Biochemist: The target is a bacterial polymerase beta nucleotidyltransferase domain-containing protein.

Target sequence: MDSLVAGYLDQAMPGLLAVYRFGSLGTSGERKESDIDLAFLPEAPVSNVTRWNLAQELASTLGMDVDLVDLRQATTVMRMQVVAHGTRIFSADDVRIDTFEDMVFSAYARLNEERREILNDIHSRGCVYGG

Starting minibinder: SYMLQAGLTLKIKFLLQRELKKGKPTKDNLEQIIRAVERFIKITDNPFIKKDLKKMKKILEKMAKDPSDPKNIKYLKKLLKIIAKVEHEFYHNN

Structure prediction before any mutation:
């Protein structure tokens, strides 16, 4: 499955840098929006129409619902979920993908720093004042 | 460079924890961690952090030569202690 998905996306998208499989496939069953969650890192912009068409083509081929996330358009939290908890099933250049992942971890560390600064500020003020 | 060092600290810690949870480190995953450690060494100006990172690199390189060695679980635990020291030094002295 992973090899078929990676090969299909690589053929369909010139300059594809990475593909990840992620999400709660087979881990959490409370609510399931898609059978397979895939994320990709393109070198060049990919239109939402192209992305939607590729997701539908994969779904038809696999007989499964497919969600296809563009990592260049994703939020920091979504990027972190993908790179930290997903499986890298395709890489055109491991060094370039390592650099992308470093930047995702750095952005996530910044979110944690901002949250920590807010909590430290509240602690210093005694938090009972409410502002 | 501060945010990149914070990110690399988090990445190295996460990757080490994941390898320990799996119980069987692979050469590819160990080399990914080595590359992250090398990038951190290159950008840090803190000599205490740099010394600890160089120690981590040597241990990781030893592990990568024989990834199936059962002693590697003990090395992963040691590496987690070292990155915790780096994290503490980074956030309290950098």

Structural biologist: Every structure and outcome here is a computed prediction, not a measurement.

Biochemist: Would a binder with histidine in place of Arg39 outcompete the starting design?

Structural biologist: No, it is predicted to lose. Arg39, on the binder's second helix, forms salt bridges with the target's Asp98 and Asp102. Histidine, shorter and mostly uncharged, manages only a hydrogen bond to Asp102.

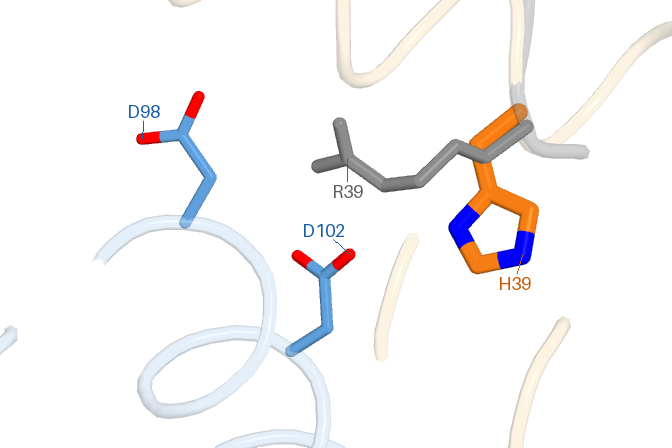
Histidine (orange) in place of Arg39 (gray), with target Asp98 and Asp102 (blue). These views use one predicted model apiece and draw its polar contacts as dashes; a bond that most other predictions lack is treated as absent in the text.

Biochemist: Could lysine in place of Arg35, on the same helix, weaken the interaction?

Structural biologist: Yes, the predicted weakening is large. Arg35 forms a salt bridge with target Asp98, which lysine only grazes. Charge alone seems insufficient without arginine's reach and forked tip.

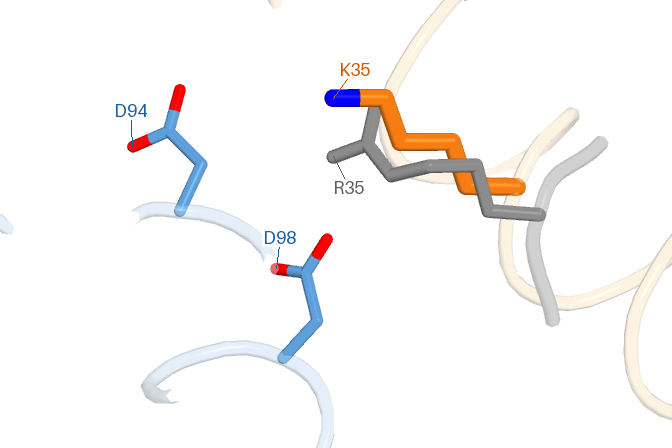
Lysine in place of Arg35, with target Asp94 and Asp98.

Biochemist: Do methionine in place of Gly7 and tryptophan in place of Tyr91 improve binding, or are they a liability?

Structural biologist: They're a severe predicted liability. Gly7, on the first helix, lightly touches target Phe105, Ser106 and Ala109; Tyr91, on the fourth, brushes target Glu113. The variant cannot be placed reliably. Crowding at position 7 is plausible, but neither change is isolated.

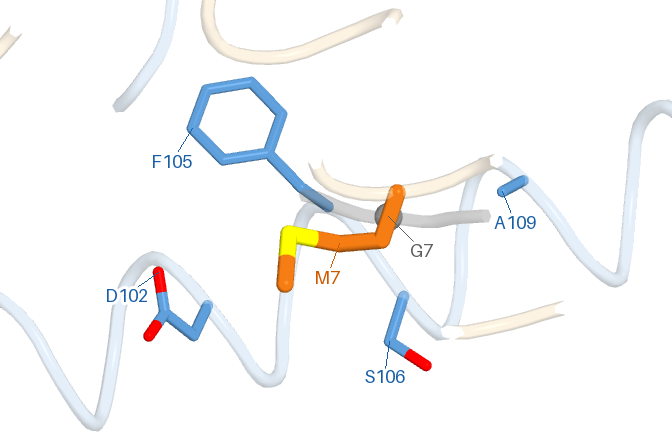
Methionine in place of Gly7, with target Phe105, Ser106 and Ala109.

Biochemist: Do tyrosine in place of Phe14 and arginine in place of Lys57 favour binding or disfavour it?

Structural biologist: They favour it in the prediction, and both enter the baseline, our best design so far. On the first helix, Tyr14 keeps phenylalanine's packing against target Ala84, His85 and Phe105 and adds Met80, though binder Leu10 loosens from Phe105. Position 57, on the third helix, makes no lasting target contact either way, so tyrosine seems the likelier contributor.

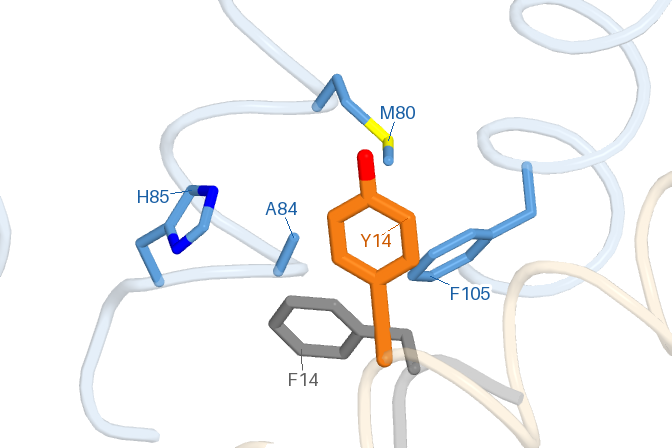
Tyrosine in place of Phe14, with target Met80, Ala84, His85 and Phe105.

Biochemist: Would a variant with arginine in place of Tyr14 and threonine in place of Tyr91 outcompete that baseline?

Structural biologist: No, it is expected to lose badly. Arg14 merely skims target Ala84, His85 and Phe105, and Thr91 gives up a faint contact with target Glu113. Lost ring packing at position 14 may be the main cost, though the changes come together.

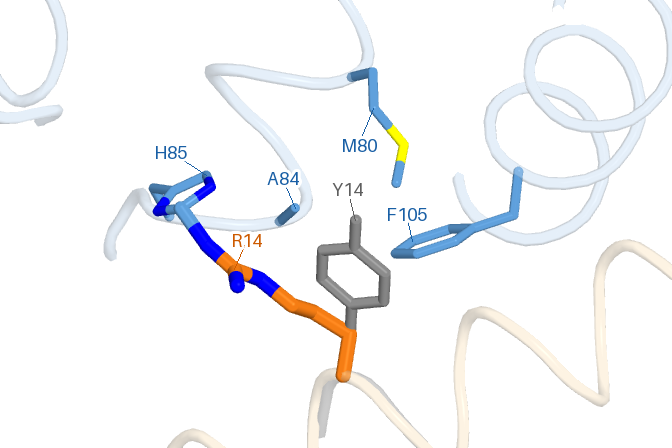
Arginine in place of Tyr14, with target Met80, Ala84, His85 and Phe105.

Biochemist: Could methionine in place of Lys11, on the first helix, weaken the interaction?

Structural biologist: Yes, it is predicted to. Lys11 forms salt bridges with target Glu101 and Asp102, hydrogen-bonds to the Asp98 backbone and lies against Phe105. Methionine rests against Glu101, Asp102 and Phe105 but lacks the charged tip for those polar bonds.

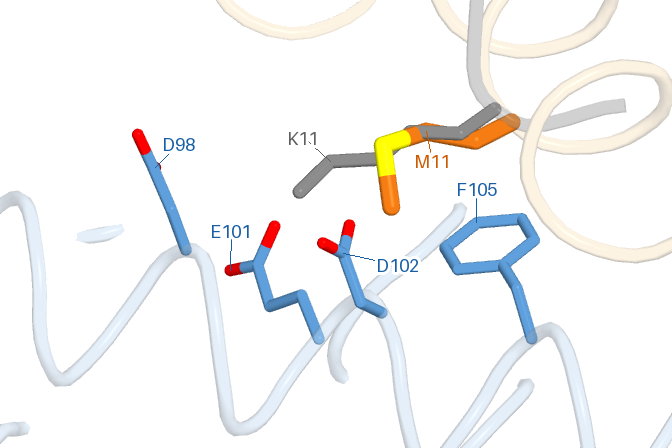
Methionine in place of Lys11, with target Asp98, Glu101, Asp102 and Phe105.

Biochemist: Does tyrosine in place of Ala6 improve binding, or is it a liability?

Structural biologist: Neither; it's modelled as neutral, so the baseline stays. This first-helix position goes from grazing target Ala109 to packing against it. Packing also grows elsewhere, but binder Lys11 loses its hydrogen bond to target Asp98, perhaps offsetting the gains.

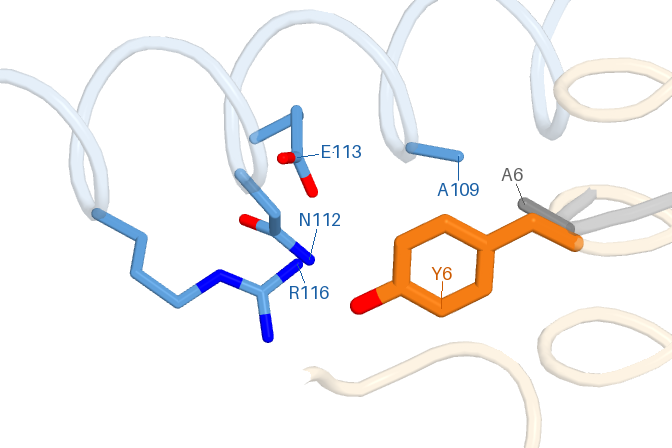
Tyrosine in place of Ala6, with target Ala109, Asn112, Glu113 and Arg116.

Biochemist: Do histidine in place of Tyr14 and lysine in place of Arg35 favour binding or disfavour it?

Structural biologist: They strongly disfavour predicted binding. His14 hydrogen-bonds to the target's Ala84 backbone but stops packing against Met80 and His85. Lys35 again loses the bridge to target Asp98, and binder Gln32 loses its hydrogen bond to target Glu101. Lysine is costly alone, so histidine's share is unclear.

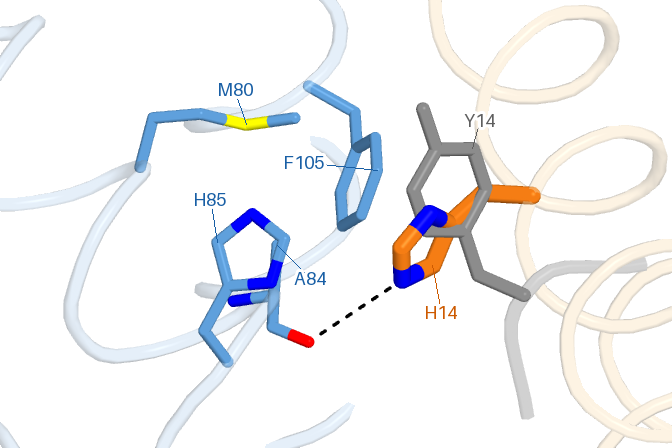
Histidine in place of Tyr14, with target Met80, Ala84, His85 and Phe105.

Biochemist: Would a variant with valine in place of Lys11 outcompete the baseline?

Structural biologist: No, it is predicted to fall far behind, with no dependable placement on the target. Short, branched valine presumably sacrifices both lysine's salt bridges and the reach to target Phe105 that methionine retains.

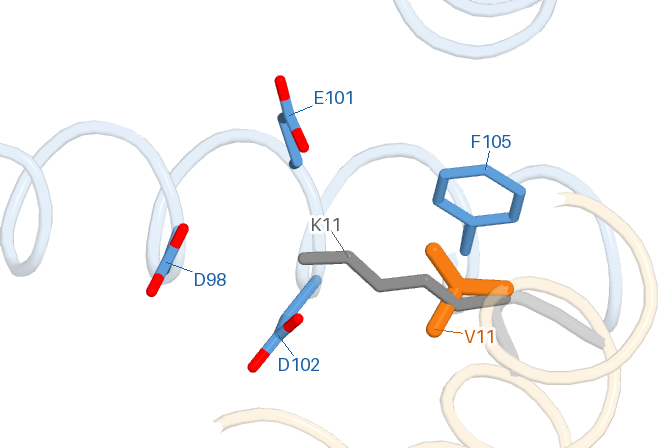
Valine in place of Lys11, overlaid on the baseline's pose, with target Asp98, Glu101, Asp102 and Phe105.

Biochemist: Could valine in place of Leu10 and glutamate in place of Arg35 weaken the interaction?

Structural biologist: Yes, a large loss is expected, and the binder's placement becomes uncertain. Leu10, on the first helix, only brushes target Phe105 and Tyr108. Glutamate could turn Arg35's attraction to target Asp98 into repulsion, but this step cannot separate the changes.

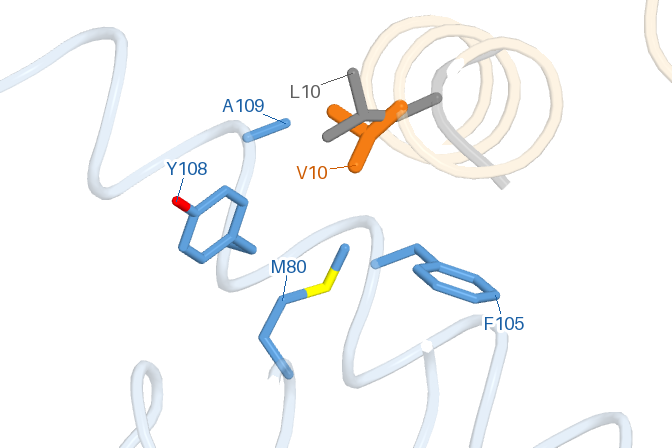
Valine in place of Leu10, with target Phe105, Tyr108 and Ala109.

Biochemist: Does aspartate in place of Met3, early in the first helix, improve binding, or is it a liability?

Structural biologist: Neither; predicted binding is similar, so Met3 stays. Aspartate trades packing against target Ala109 and Arg110 for a salt bridge with Arg110, keeping the backbone hydrogen bond to Ser106. The exchange seems about even.

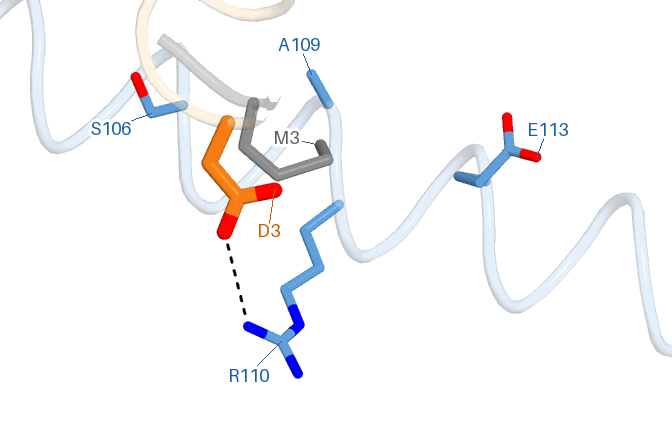
Aspartate in place of Met3, with target Ser106, Ala109 and Arg110.

Biochemist: Does phenylalanine in place of neighbouring Leu4 favour binding or disfavour it?

Structural biologist: It favours computed binding and joins the baseline. Its own contacts don't explain why: leucine grazes target Asp102 and Ser106, and phenylalanine only Ser106. Elsewhere, binder Met3 and Arg39 gain packing against target Glu113 and Asp98, respectively.

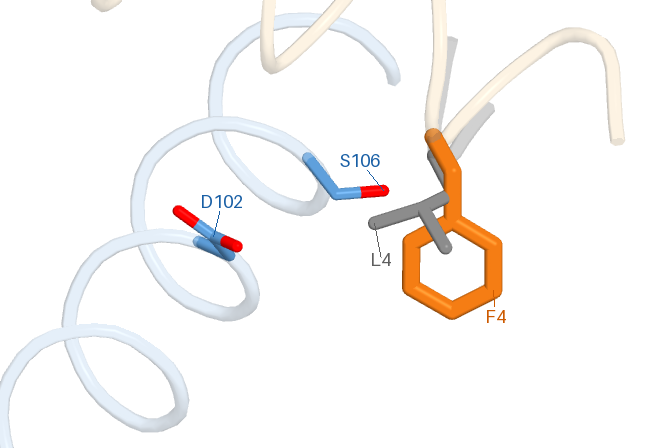
Phenylalanine in place of Leu4, with target Asp102 and Ser106.

Biochemist: Would a variant with phenylalanine back in place of Tyr14 outcompete this baseline?

Structural biologist: No, it loses in the prediction. Both rings sit against target Met80, Ala84, His85 and Phe105. This step isolates a benefit from tyrosine's hydroxyl, although the contacts don't reveal the reason.

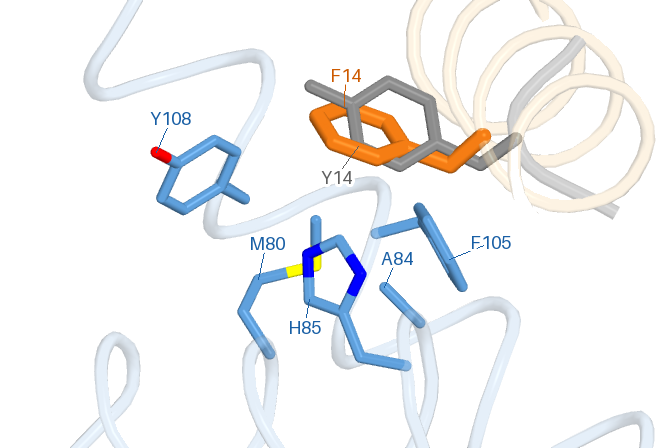
Phenylalanine in place of Tyr14, with target Met80, Ala84, His85 and Phe105.

Biochemist: Could tryptophan in place of both Gly7 and Lys11 weaken the interaction?

Structural biologist: Yes, modelled binding drops sharply, and no trustworthy arrangement emerges. Tryptophan cannot supply lysine's bridges to target Glu101 and Asp102, and may not fit where glycine approaches the target helix. Either could be responsible.

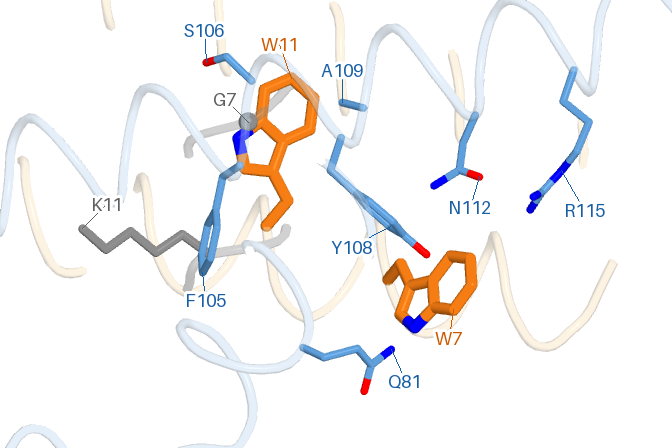
Tryptophan in place of Gly7 and Lys11, with target Phe105, Ser106, Tyr108 and Ala109.

Biochemist: Does phenylalanine in place of Leu15 improve binding, or is it a liability?

Structural biologist: It improves predicted binding and enters the baseline. Leu15, on the first helix, hardly reaches target Val83, whereas Phe15 settles against target Phe105. Binder Gln32 also gains packing against target Arg88. The aromatic pairing may help outweigh the losses: hydrogen bonds from binder Tyr2 and Gln32 to target Glu113 and Glu101, respectively, and binder Met3's packing against Glu113.

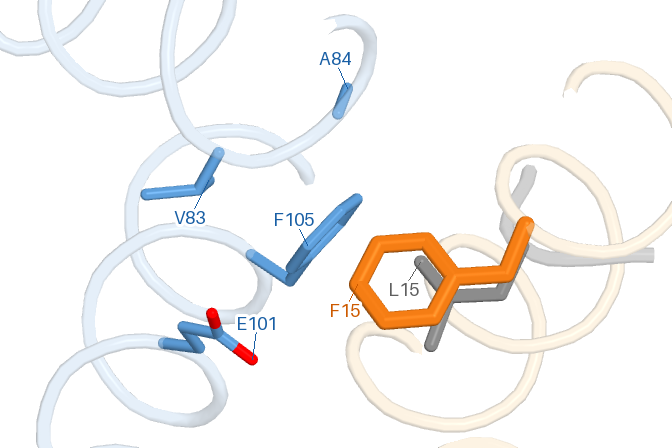
Phenylalanine in place of Leu15, with target Val83 and Phe105.

Biochemist: Does proline in place of Arg39 favour binding or disfavour it?

Structural biologist: It is predicted to disfavour it. Proline makes no lasting target contact, forfeiting the bridges to target Asp98 and Asp102. Binder Lys11, Arg18 and Gln32 also lose contacts, perhaps because proline distorts the second helix.

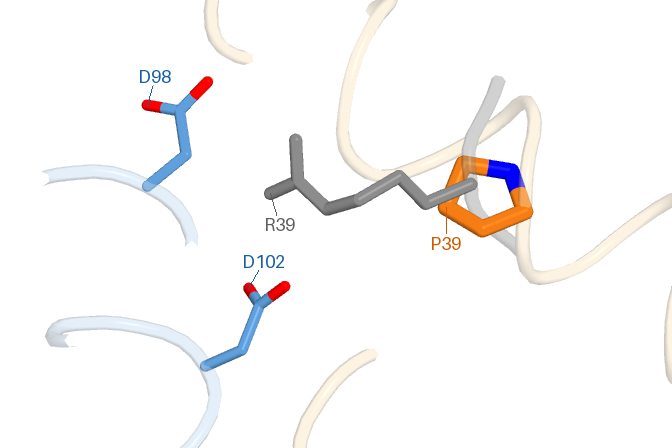
Proline in place of Arg39, with target Asp98 and Asp102.

Biochemist: Which design is best overall?

Structural biologist: The one carrying Phe4, Tyr14, Phe15 and Arg57. It is predicted to bind far better than the start, with a confidently modelled interface.

Its sequence: SYMFQAGLTLKIKYFLQRELKKGKPTKDNLEQIIRAVERFIKITDNPFIKKDLKKMRKILEKMAKDPSDPKNIKYLKKLLKIIAKVEHEFYHNN

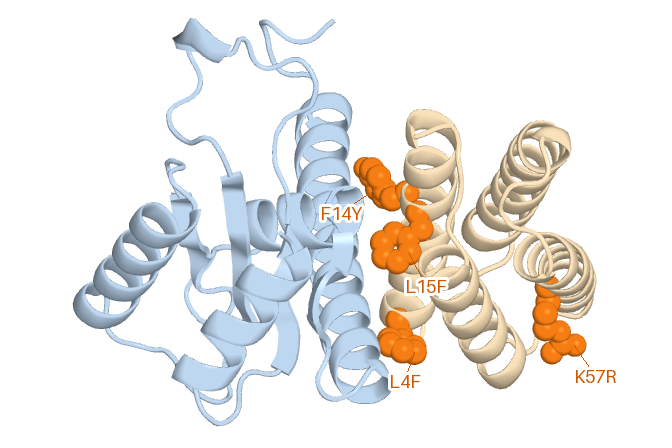
The final complex, with the target pale blue, the binder pale orange and side chains that differ from the start as orange spheres.

Biochemist: What does this target want from a binder?

Structural biologist: The predictions favour long, positive side chains facing the target's acidic Asp98, Glu101 and Asp102: lysine at binder position 11 and arginines at 35 and 39. They also favour aromatic rings, with tyrosine at 14 against target Met80, Ala84 and Phe105, and phenylalanine at 15 against Phe105. Phenylalanine at 4 helps for less clear reasons, though it lies against target Asp102 in the final complex.

Binder positions 3 and 6 tolerate the changes tried. The predictions argue against removing those positive charges, substituting even lysine at 35, or putting proline at 39. Bulk at 7 and arginine or histidine at 14 also look risky, though that evidence comes only from paired changes.